# Designing a minibinder for a Segatella oulorum DUF4348 protein

The target was the DUF4348 domain-containing protein from Segatella oulorum.

Target sequence: MRFYFIWVCFTLFFACSENRQPIQKNIRKKTEVPNHSNMLQDESFKVFVKKFHSDKHFMESRIAKIVTGFNSDDHIVDDTITGAYKWDKQDIIFYMREVNDAYKSIKYIKKYTMLSAKEQEEYIYIPDSGCFYKCIFQFNEKWYLIGFIVNRL

Starting binder sequence: DKKRRIKRIKDILKRFRKVLRKLARSGKLRDRHFSRKPNGKSYAEKRFLAAEFFAKGNFKKAYDVLADLFEFFKDYDPEFKELYDELKKERDEL

Every structure and outcome here reflects a computed prediction of the interface, and none was measured in a laboratory.

## The binder's third helix

The first candidate carried phenylalanine in place of the binder's Tyr43, and it came out far behind the starting design in the prediction. The tyrosine had rested against target Glu98, whereas phenylalanine found no lasting partner. The binder also shifted, and its Ser42 lost a hydrogen bond to target Asp101. Only a hydroxyl group had been removed, which suggests that a polar tip suited this acidic neighborhood.

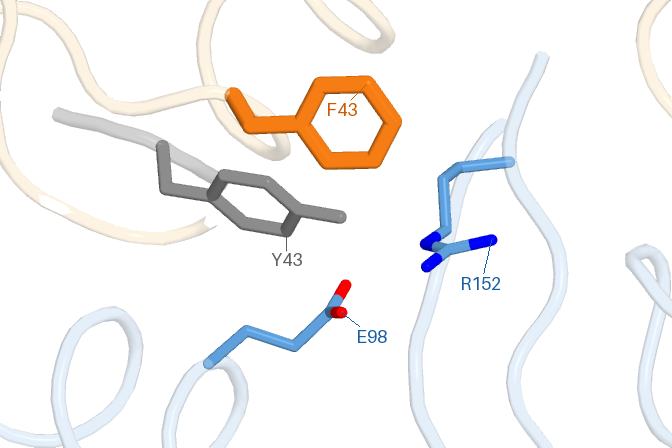
Phenylalanine in place of binder Tyr43 near target Glu98 and Arg152, with the old side chain gray, the new one orange and target residues blue. Dashes in these pictures mark polar contacts in a single prediction; the text goes by what most predictions agree on, which may be fewer bonds.

Glutamine in place of binder Arg47 was predicted to be beneficial. The arginine had formed a salt bridge with target Asp73 and a hydrogen bond to the backbone of target Leu153, but it also held a positive charge close to target Arg152. Glutamine lay against that same arginine without the charge, so relief of repulsion probably helped. Meanwhile, binder Arg17 took over the backbone hydrogen bond. This candidate became the parent sequence, the basis for further changes and comparisons.

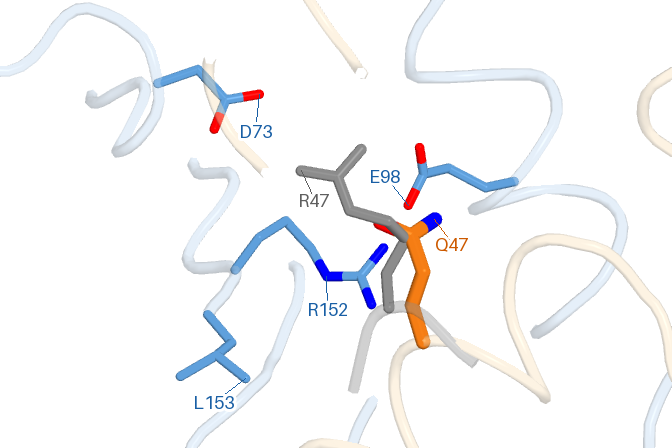
Glutamine in place of binder Arg47, with target Asp73, Glu98, Arg152 and Leu153.

## Around the target's Asp91 and Phe94

Isoleucine in place of Leu20 and lysine in place of Arg25, both on the binder's first helix, were together favored by the calculation. Isoleucine kept the leucine's hydrophobic contact with target Phe94. Lysine retained a salt bridge to target Asp91 but gave up the arginine's contacts with target Asp88 and Gln90. These local contacts did not explain the gain, although farther away binder Leu49 came to rest on target Ile126. Both changes entered the parent sequence.

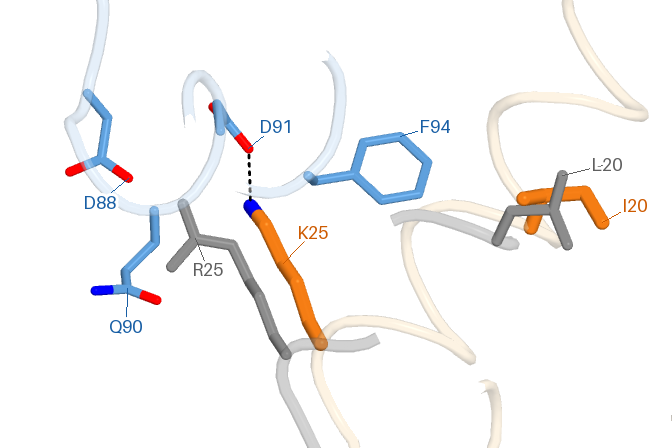
Lysine in place of binder Arg25 and isoleucine in place of Leu20, with target Asp88, Gln90, Asp91 and Phe94.

With tyrosine in place of Arg21 and tryptophan in place of Asp31, the binder was expected to be far weaker, and the pair was dropped. The calculation could no longer place it reliably on the target. In the parent, binder Arg21 had paired with target Asp74 and Asp91, and binder Asp31 with target Arg97. Trading complementary charges for bulky rings plausibly caused the loss, but neither change was tested alone.

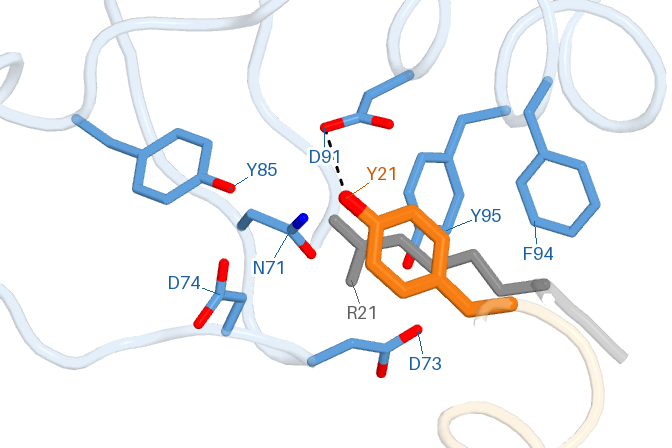
Tyrosine in place of binder Arg21, with target Asp74, Asp91, Phe94, Tyr95 and their neighbors.

## The target's strands and nearby side chains

A candidate with asparagine in place of binder Phe48 and isoleucine in place of Ala51 was strongly disfavored by the calculation. The phenylalanine had covered a broad target patch that included Tyr108, Ile126, Cys131 and Tyr133. Asparagine reached only target Tyr108, to which it hydrogen-bonded, while isoleucine met target Ile126 and Cys131 as the binder shifted. The new contacts apparently did not make up for the ring in this combination, and the parent sequence stood.

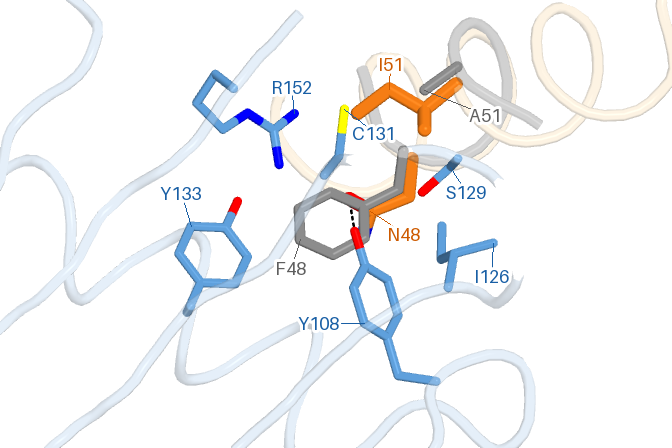
Asparagine in place of binder Phe48 and isoleucine in place of Ala51 near target Tyr108, Ile126, Cys131 and Tyr133, with the old binder overlaid on the new pose.

Aspartate in place of binder Glu52 gave a poorer predicted binder and was not kept. Glutamate had lain against target Asp128 and Ser129, despite sharing the former's charge. Aspartate, shorter by a methylene group, only grazed that loop, and binder Leu49 lost contact with target Ile126. Since the charge was unchanged, reach seemed to be the issue.

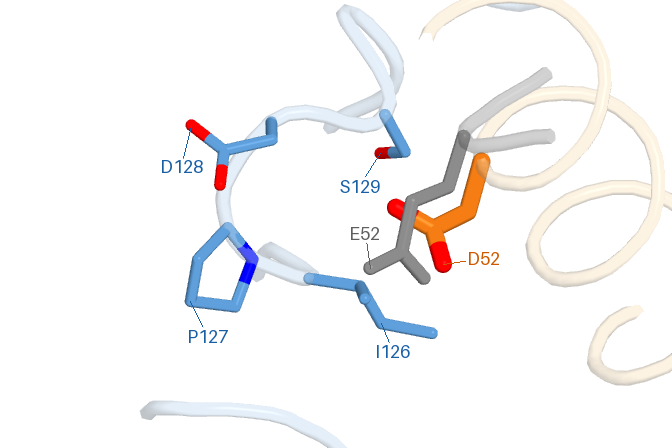
Aspartate in place of binder Glu52, with target Ile126, Pro127, Asp128 and Ser129.

The next candidate gave the binder tryptophan in place of Ala24, leucine in place of Phe34, asparagine in place of Phe48 and aspartate in place of Ala51. It came out ahead in the prediction, and all four changes joined the parent sequence. The binder settled into a shifted pose in which tryptophan spread across target Gln90, Ile93 and Phe94, where alanine had touched only the last. Leucine stayed against target Arg97 but lacked the old ring's contact with target Phe94.

Binder Asn48 now hydrogen-bonded to the target's Asp101, Tyr108, Tyr133 and Glu98 backbone, while binder Asp51 lay against target Cys131 and formed a salt bridge with target Arg152. No single change could claim the gain. The same asparagine had made far sparser contacts alongside isoleucine at position 51, a sign that a side chain's value depends on its neighbors and the pose.

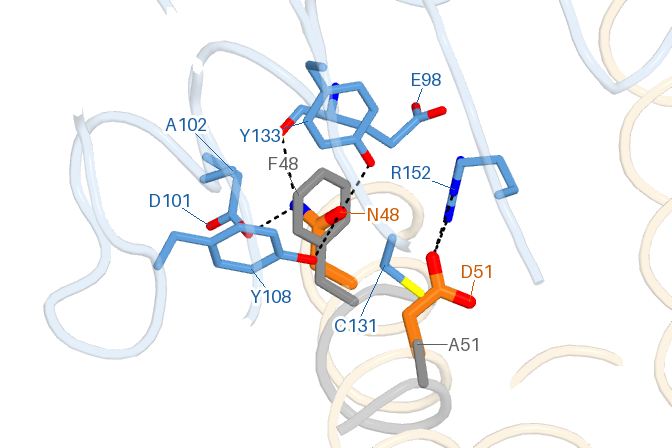
Asparagine in place of binder Phe48 and aspartate in place of Ala51 near target Glu98, Asp101, Tyr108, Tyr133 and Arg152, with the old binder overlaid on the new pose.

Glutamine in place of binder Lys10, together with leucine in place of Glu52, was predicted to be neutral, so the parent sequence was retained. Glutamine touched target Leu153 as lysine had. Leucine gave up the salt bridge to target Lys107 but still lay against it and also reached target Tyr108 and Ile126. Added hydrophobic contact may have offset the lost charge pair.

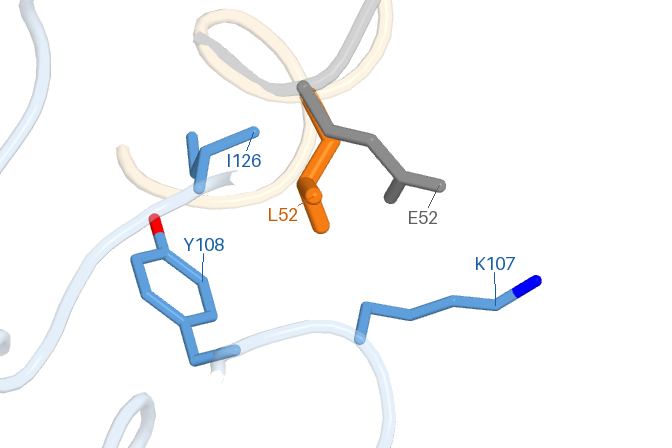
Leucine in place of binder Glu52, with target Lys107, Tyr108 and Ile126.

Another candidate combined asparagine in place of binder Trp24, glutamate in place of Leu49, alanine in place of Asp51 and tyrosine in place of Phe54. It was a much poorer predicted binder and was set aside. Asparagine only skimmed target Phe94 and Arg97, glutamate found no stable partner, and alanine could not keep the salt bridge to target Arg152. Tyrosine did settle against target Ser129 and Leu153, but that was probably too little to repay the losses at binder positions 24 and 51.

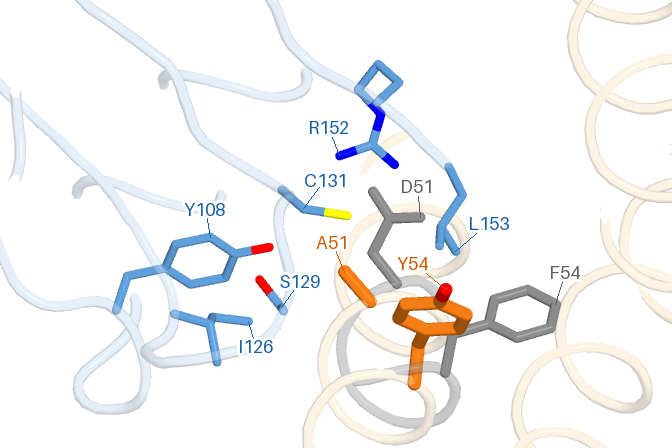
Alanine in place of binder Asp51 and tyrosine in place of Phe54, with target Ser129, Cys131, Arg152 and Leu153.

## The target's acidic loop at Asp73 and Asp74

The binder next received tyrosine in place of Arg17, leucine in place of Arg21, isoleucine in place of Trp24 and tryptophan in place of Asp31. The set was predicted to be highly deleterious and was discarded. No dependable bound arrangement emerged, leaving only the old contacts to interpret. The arginines had formed salt bridges with target Asp73, Asp74 and Asp91, and the aspartate with target Lys56 and Arg97. Removing those charges along with the tryptophan at position 24 probably left too little to orient the binder.

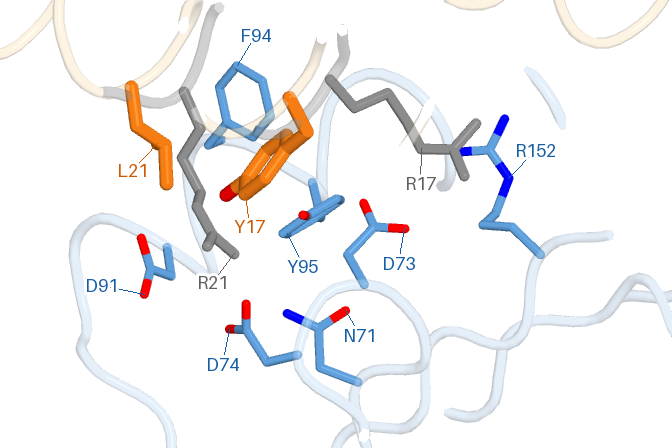
Tyrosine in place of binder Arg17 and leucine in place of Arg21 near target Asp73, Asp74, Asp91 and Phe94, with the candidate overlaid on the parent's pose.

Arginine in place of binder Lys18, tyrosine in place of Arg21, isoleucine in place of Leu49 and lysine in place of Ala55 together came out far behind in the prediction. The binder's placement was again uncertain, and nothing was carried forward. Its Lys18 had hydrogen-bonded to the backbone of target Asp73, while its Leu49 and Ala55 had made only glancing contact. Every candidate lacking Arg21 had now lost a defined pose, which pointed to that residue without isolating it.

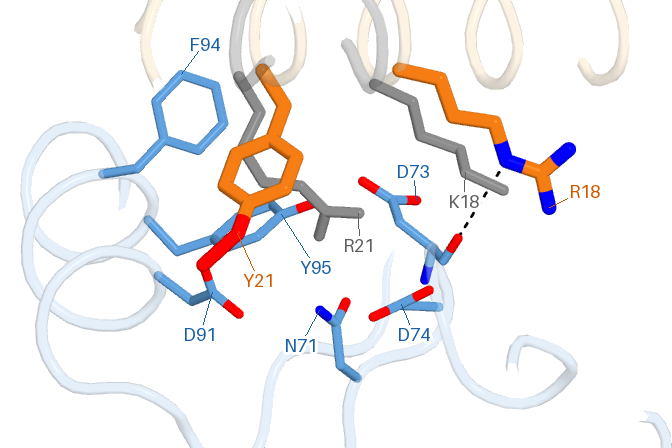
Tyrosine in place of binder Arg21 and arginine in place of Lys18, with target Asp73, Asp74, Asp91 and Tyr95.

A candidate with glutamate in place of binder Arg17 and tyrosine in place of Lys18 was expected to be a far weaker binder and was not adopted. It too lacked a trustworthy pose, even with Arg21 intact. Both original residues had contacted target Asp73. Removing their positive charges and adding a negative one likely turned attraction to this acidic loop into repulsion.

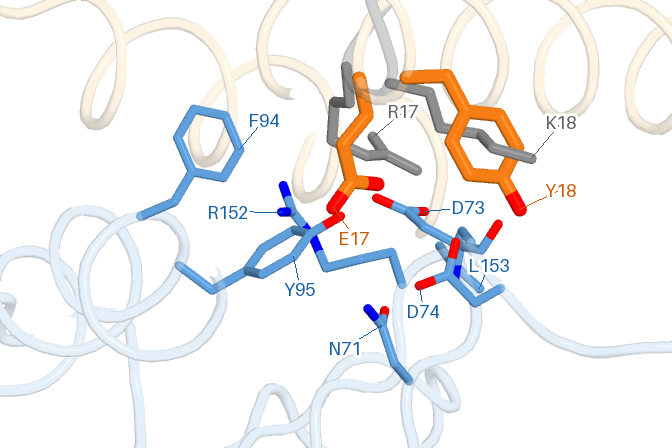
Glutamate in place of binder Arg17 and tyrosine in place of Lys18 near target Asn71, Asp73, Asp74 and Arg152, with the candidate overlaid on the parent's pose.

## Along the target helix from Gln90 to Asp101

The calculation disfavored histidine in place of binder Ala44 combined with serine in place of Ala55, and the parent sequence stayed. Histidine met target Arg97 and Glu98 just as alanine had, and serine rested on target Ser129. Elsewhere, binder Tyr43 lost its contact with target Phe94, but other contacts were gained, so the cause was unclear.

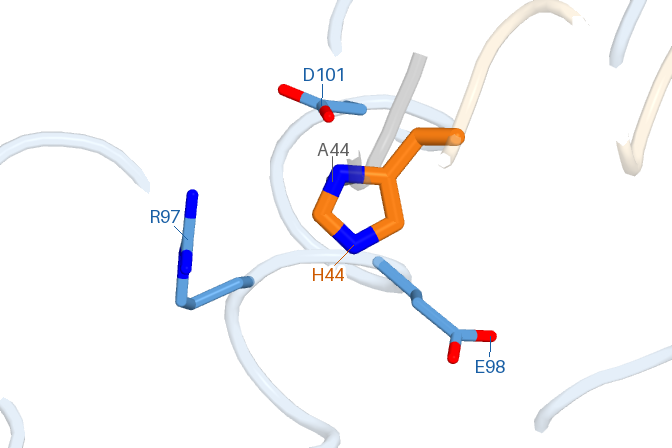
Histidine in place of binder Ala44, with target Arg97, Glu98 and Asp101.

Histidine in place of binder Trp24 was predicted to be deleterious and was not kept. Where tryptophan had covered target Gln90, Ile93 and Phe94, the smaller, more polar ring merely brushed the glutamine. Because this change came alone, it gave direct support to the idea that a large hydrophobic surface suited this position.

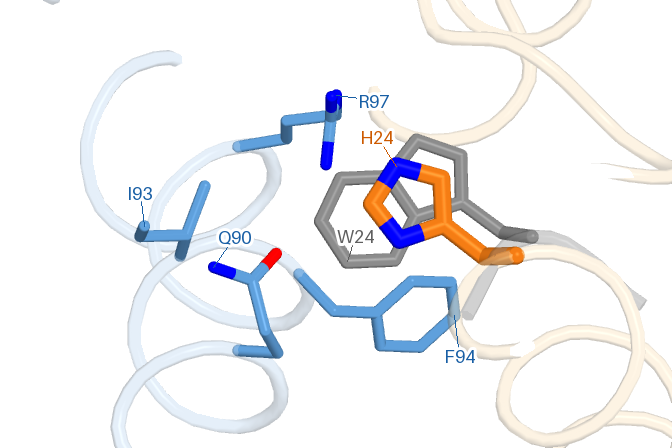
Histidine in place of binder Trp24, with target Gln90, Ile93, Phe94 and Arg97.

Restoring arginine in place of binder Lys25 yielded a poorer predicted binder, so lysine remained. Both side chains formed salt bridges with target Asp88 and Asp91, but only lysine also fitted closely against target Gln90 and Asp91. Binder Arg21 lost its own salt bridge to target Asp91 as well, perhaps because the neighboring arginines competed for that carboxylate.

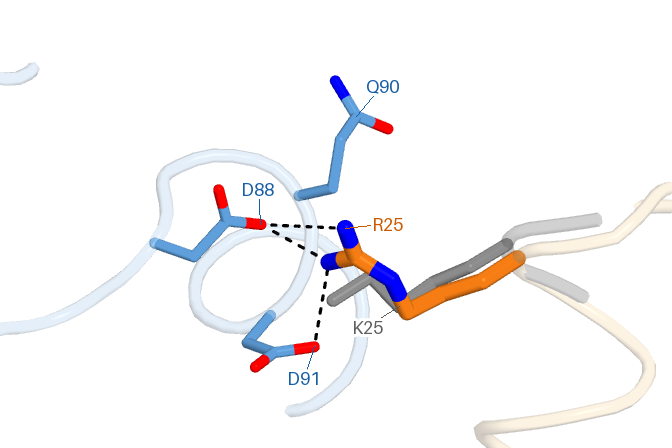
Arginine in place of binder Lys25, with target Asp88, Gln90 and Asp91.

## Around the target's Tyr108 and Arg152

Alanine in place of binder Lys10, leucine in place of Ala44, asparagine in place of Gln47 and tyrosine in place of Asn48 were, as a group, heavily disfavored by the calculation. Alanine still touched target Leu153, and leucine lay against target Arg97 and Asp101. The shorter amide at position 47, however, lost the hydrogen bond to target Arg152. Tyrosine exchanged the hydrogen bonds of binder Asn48 for contact with target Lys107, Tyr108 and Ile126. Lost polar pairing was a plausible cause, and none of these changes was kept.

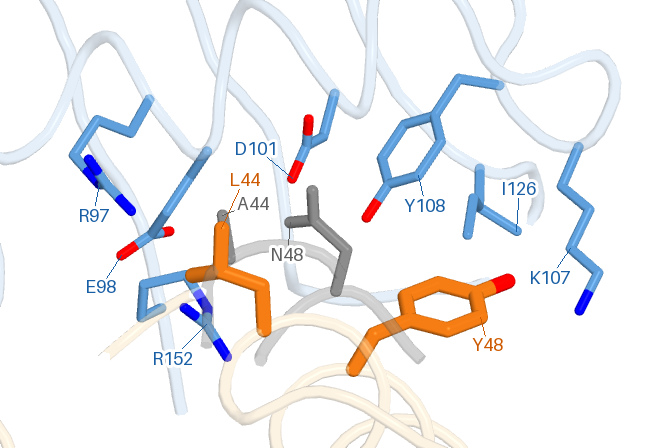
Tyrosine in place of binder Asn48 and leucine in place of Ala44, with target Arg97, Asp101, Lys107, Tyr108 and Ile126.

With glutamate in place of Lys25, methionine in place of Leu34, asparagine in place of Asp51 and aspartate in place of Glu52, the binder fell far behind the parent sequence in the prediction. Glutamate brought a negative charge to a position that had paired with target Asp88 and Asp91, and it held no contact. Methionine only grazed target Arg97 and Asp101. Asparagine lost the salt bridge to target Arg152, and aspartate no longer reached target Lys107. The combined loss of charge pairs probably accounted for the drop, and the changes were discarded.

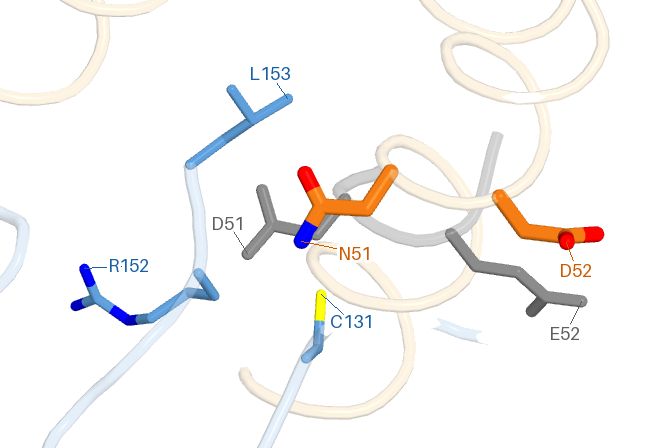
Asparagine in place of binder Asp51 and aspartate in place of Glu52 near target Cys131, Arg152 and Leu153, with the old binder overlaid on the new pose.

## The whole interface

The best design overall differed from the start by Ile20, Trp24, Lys25, Leu34, Gln47, Asn48 and Asp51. It was a far better predicted binder than the starting design, and its interface was modelled with confidence.

Final binder sequence: DKKRRIKRIKDILKRFRKVIRKLWKSGKLRDRHLSRKPNGKSYAEKQNLADEFFAKGNFKKAYDVLADLFEFFKDYDPEFKELYDELKKERDEL

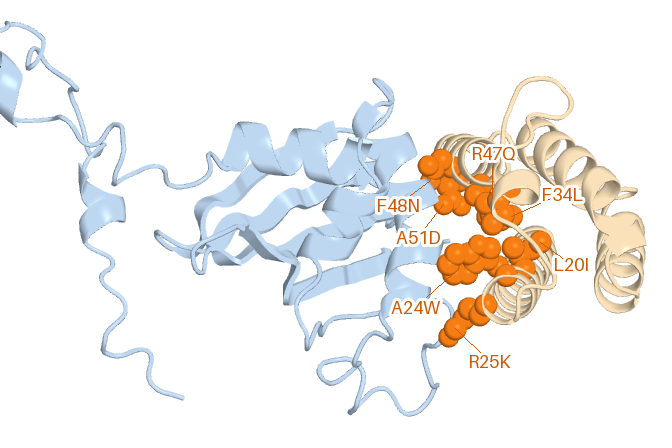
The final complex, with the target pale blue, the binder pale orange and side chains that differ from the start shown as orange spheres.

On the binder's first helix, the predictions favored positive side chains facing the target's aspartates: Arg17 and Lys18 at target Asp73, Arg21 between target Asp74 and Asp91, and lysine rather than arginine at position 25 for target Asp88 and Asp91. They also favored hydrophobic cover for target Phe94, with Ile20 and especially the broad ring of Trp24. On the second helix, binder Asp31 complemented target Lys56 and Arg97, though its contribution was never isolated.

On the third helix, the favored arrangement was largely polar: uncharged Gln47 and acidic Asp51 beside target Arg152, and Asn48 hydrogen-bonding around target Tyr108. Binder position 52 accepted glutamate or leucine, and tyrosine outperformed phenylalanine at position 43 in the starting design.

The predictions argued against stripping or reversing the first helix's positive charges, shrinking binder Trp24, placing arginine at position 47 or shortening Glu52 to aspartate. Many of these preferences came from grouped changes, so they are best read as a matched set of side chains suited to one predicted pose.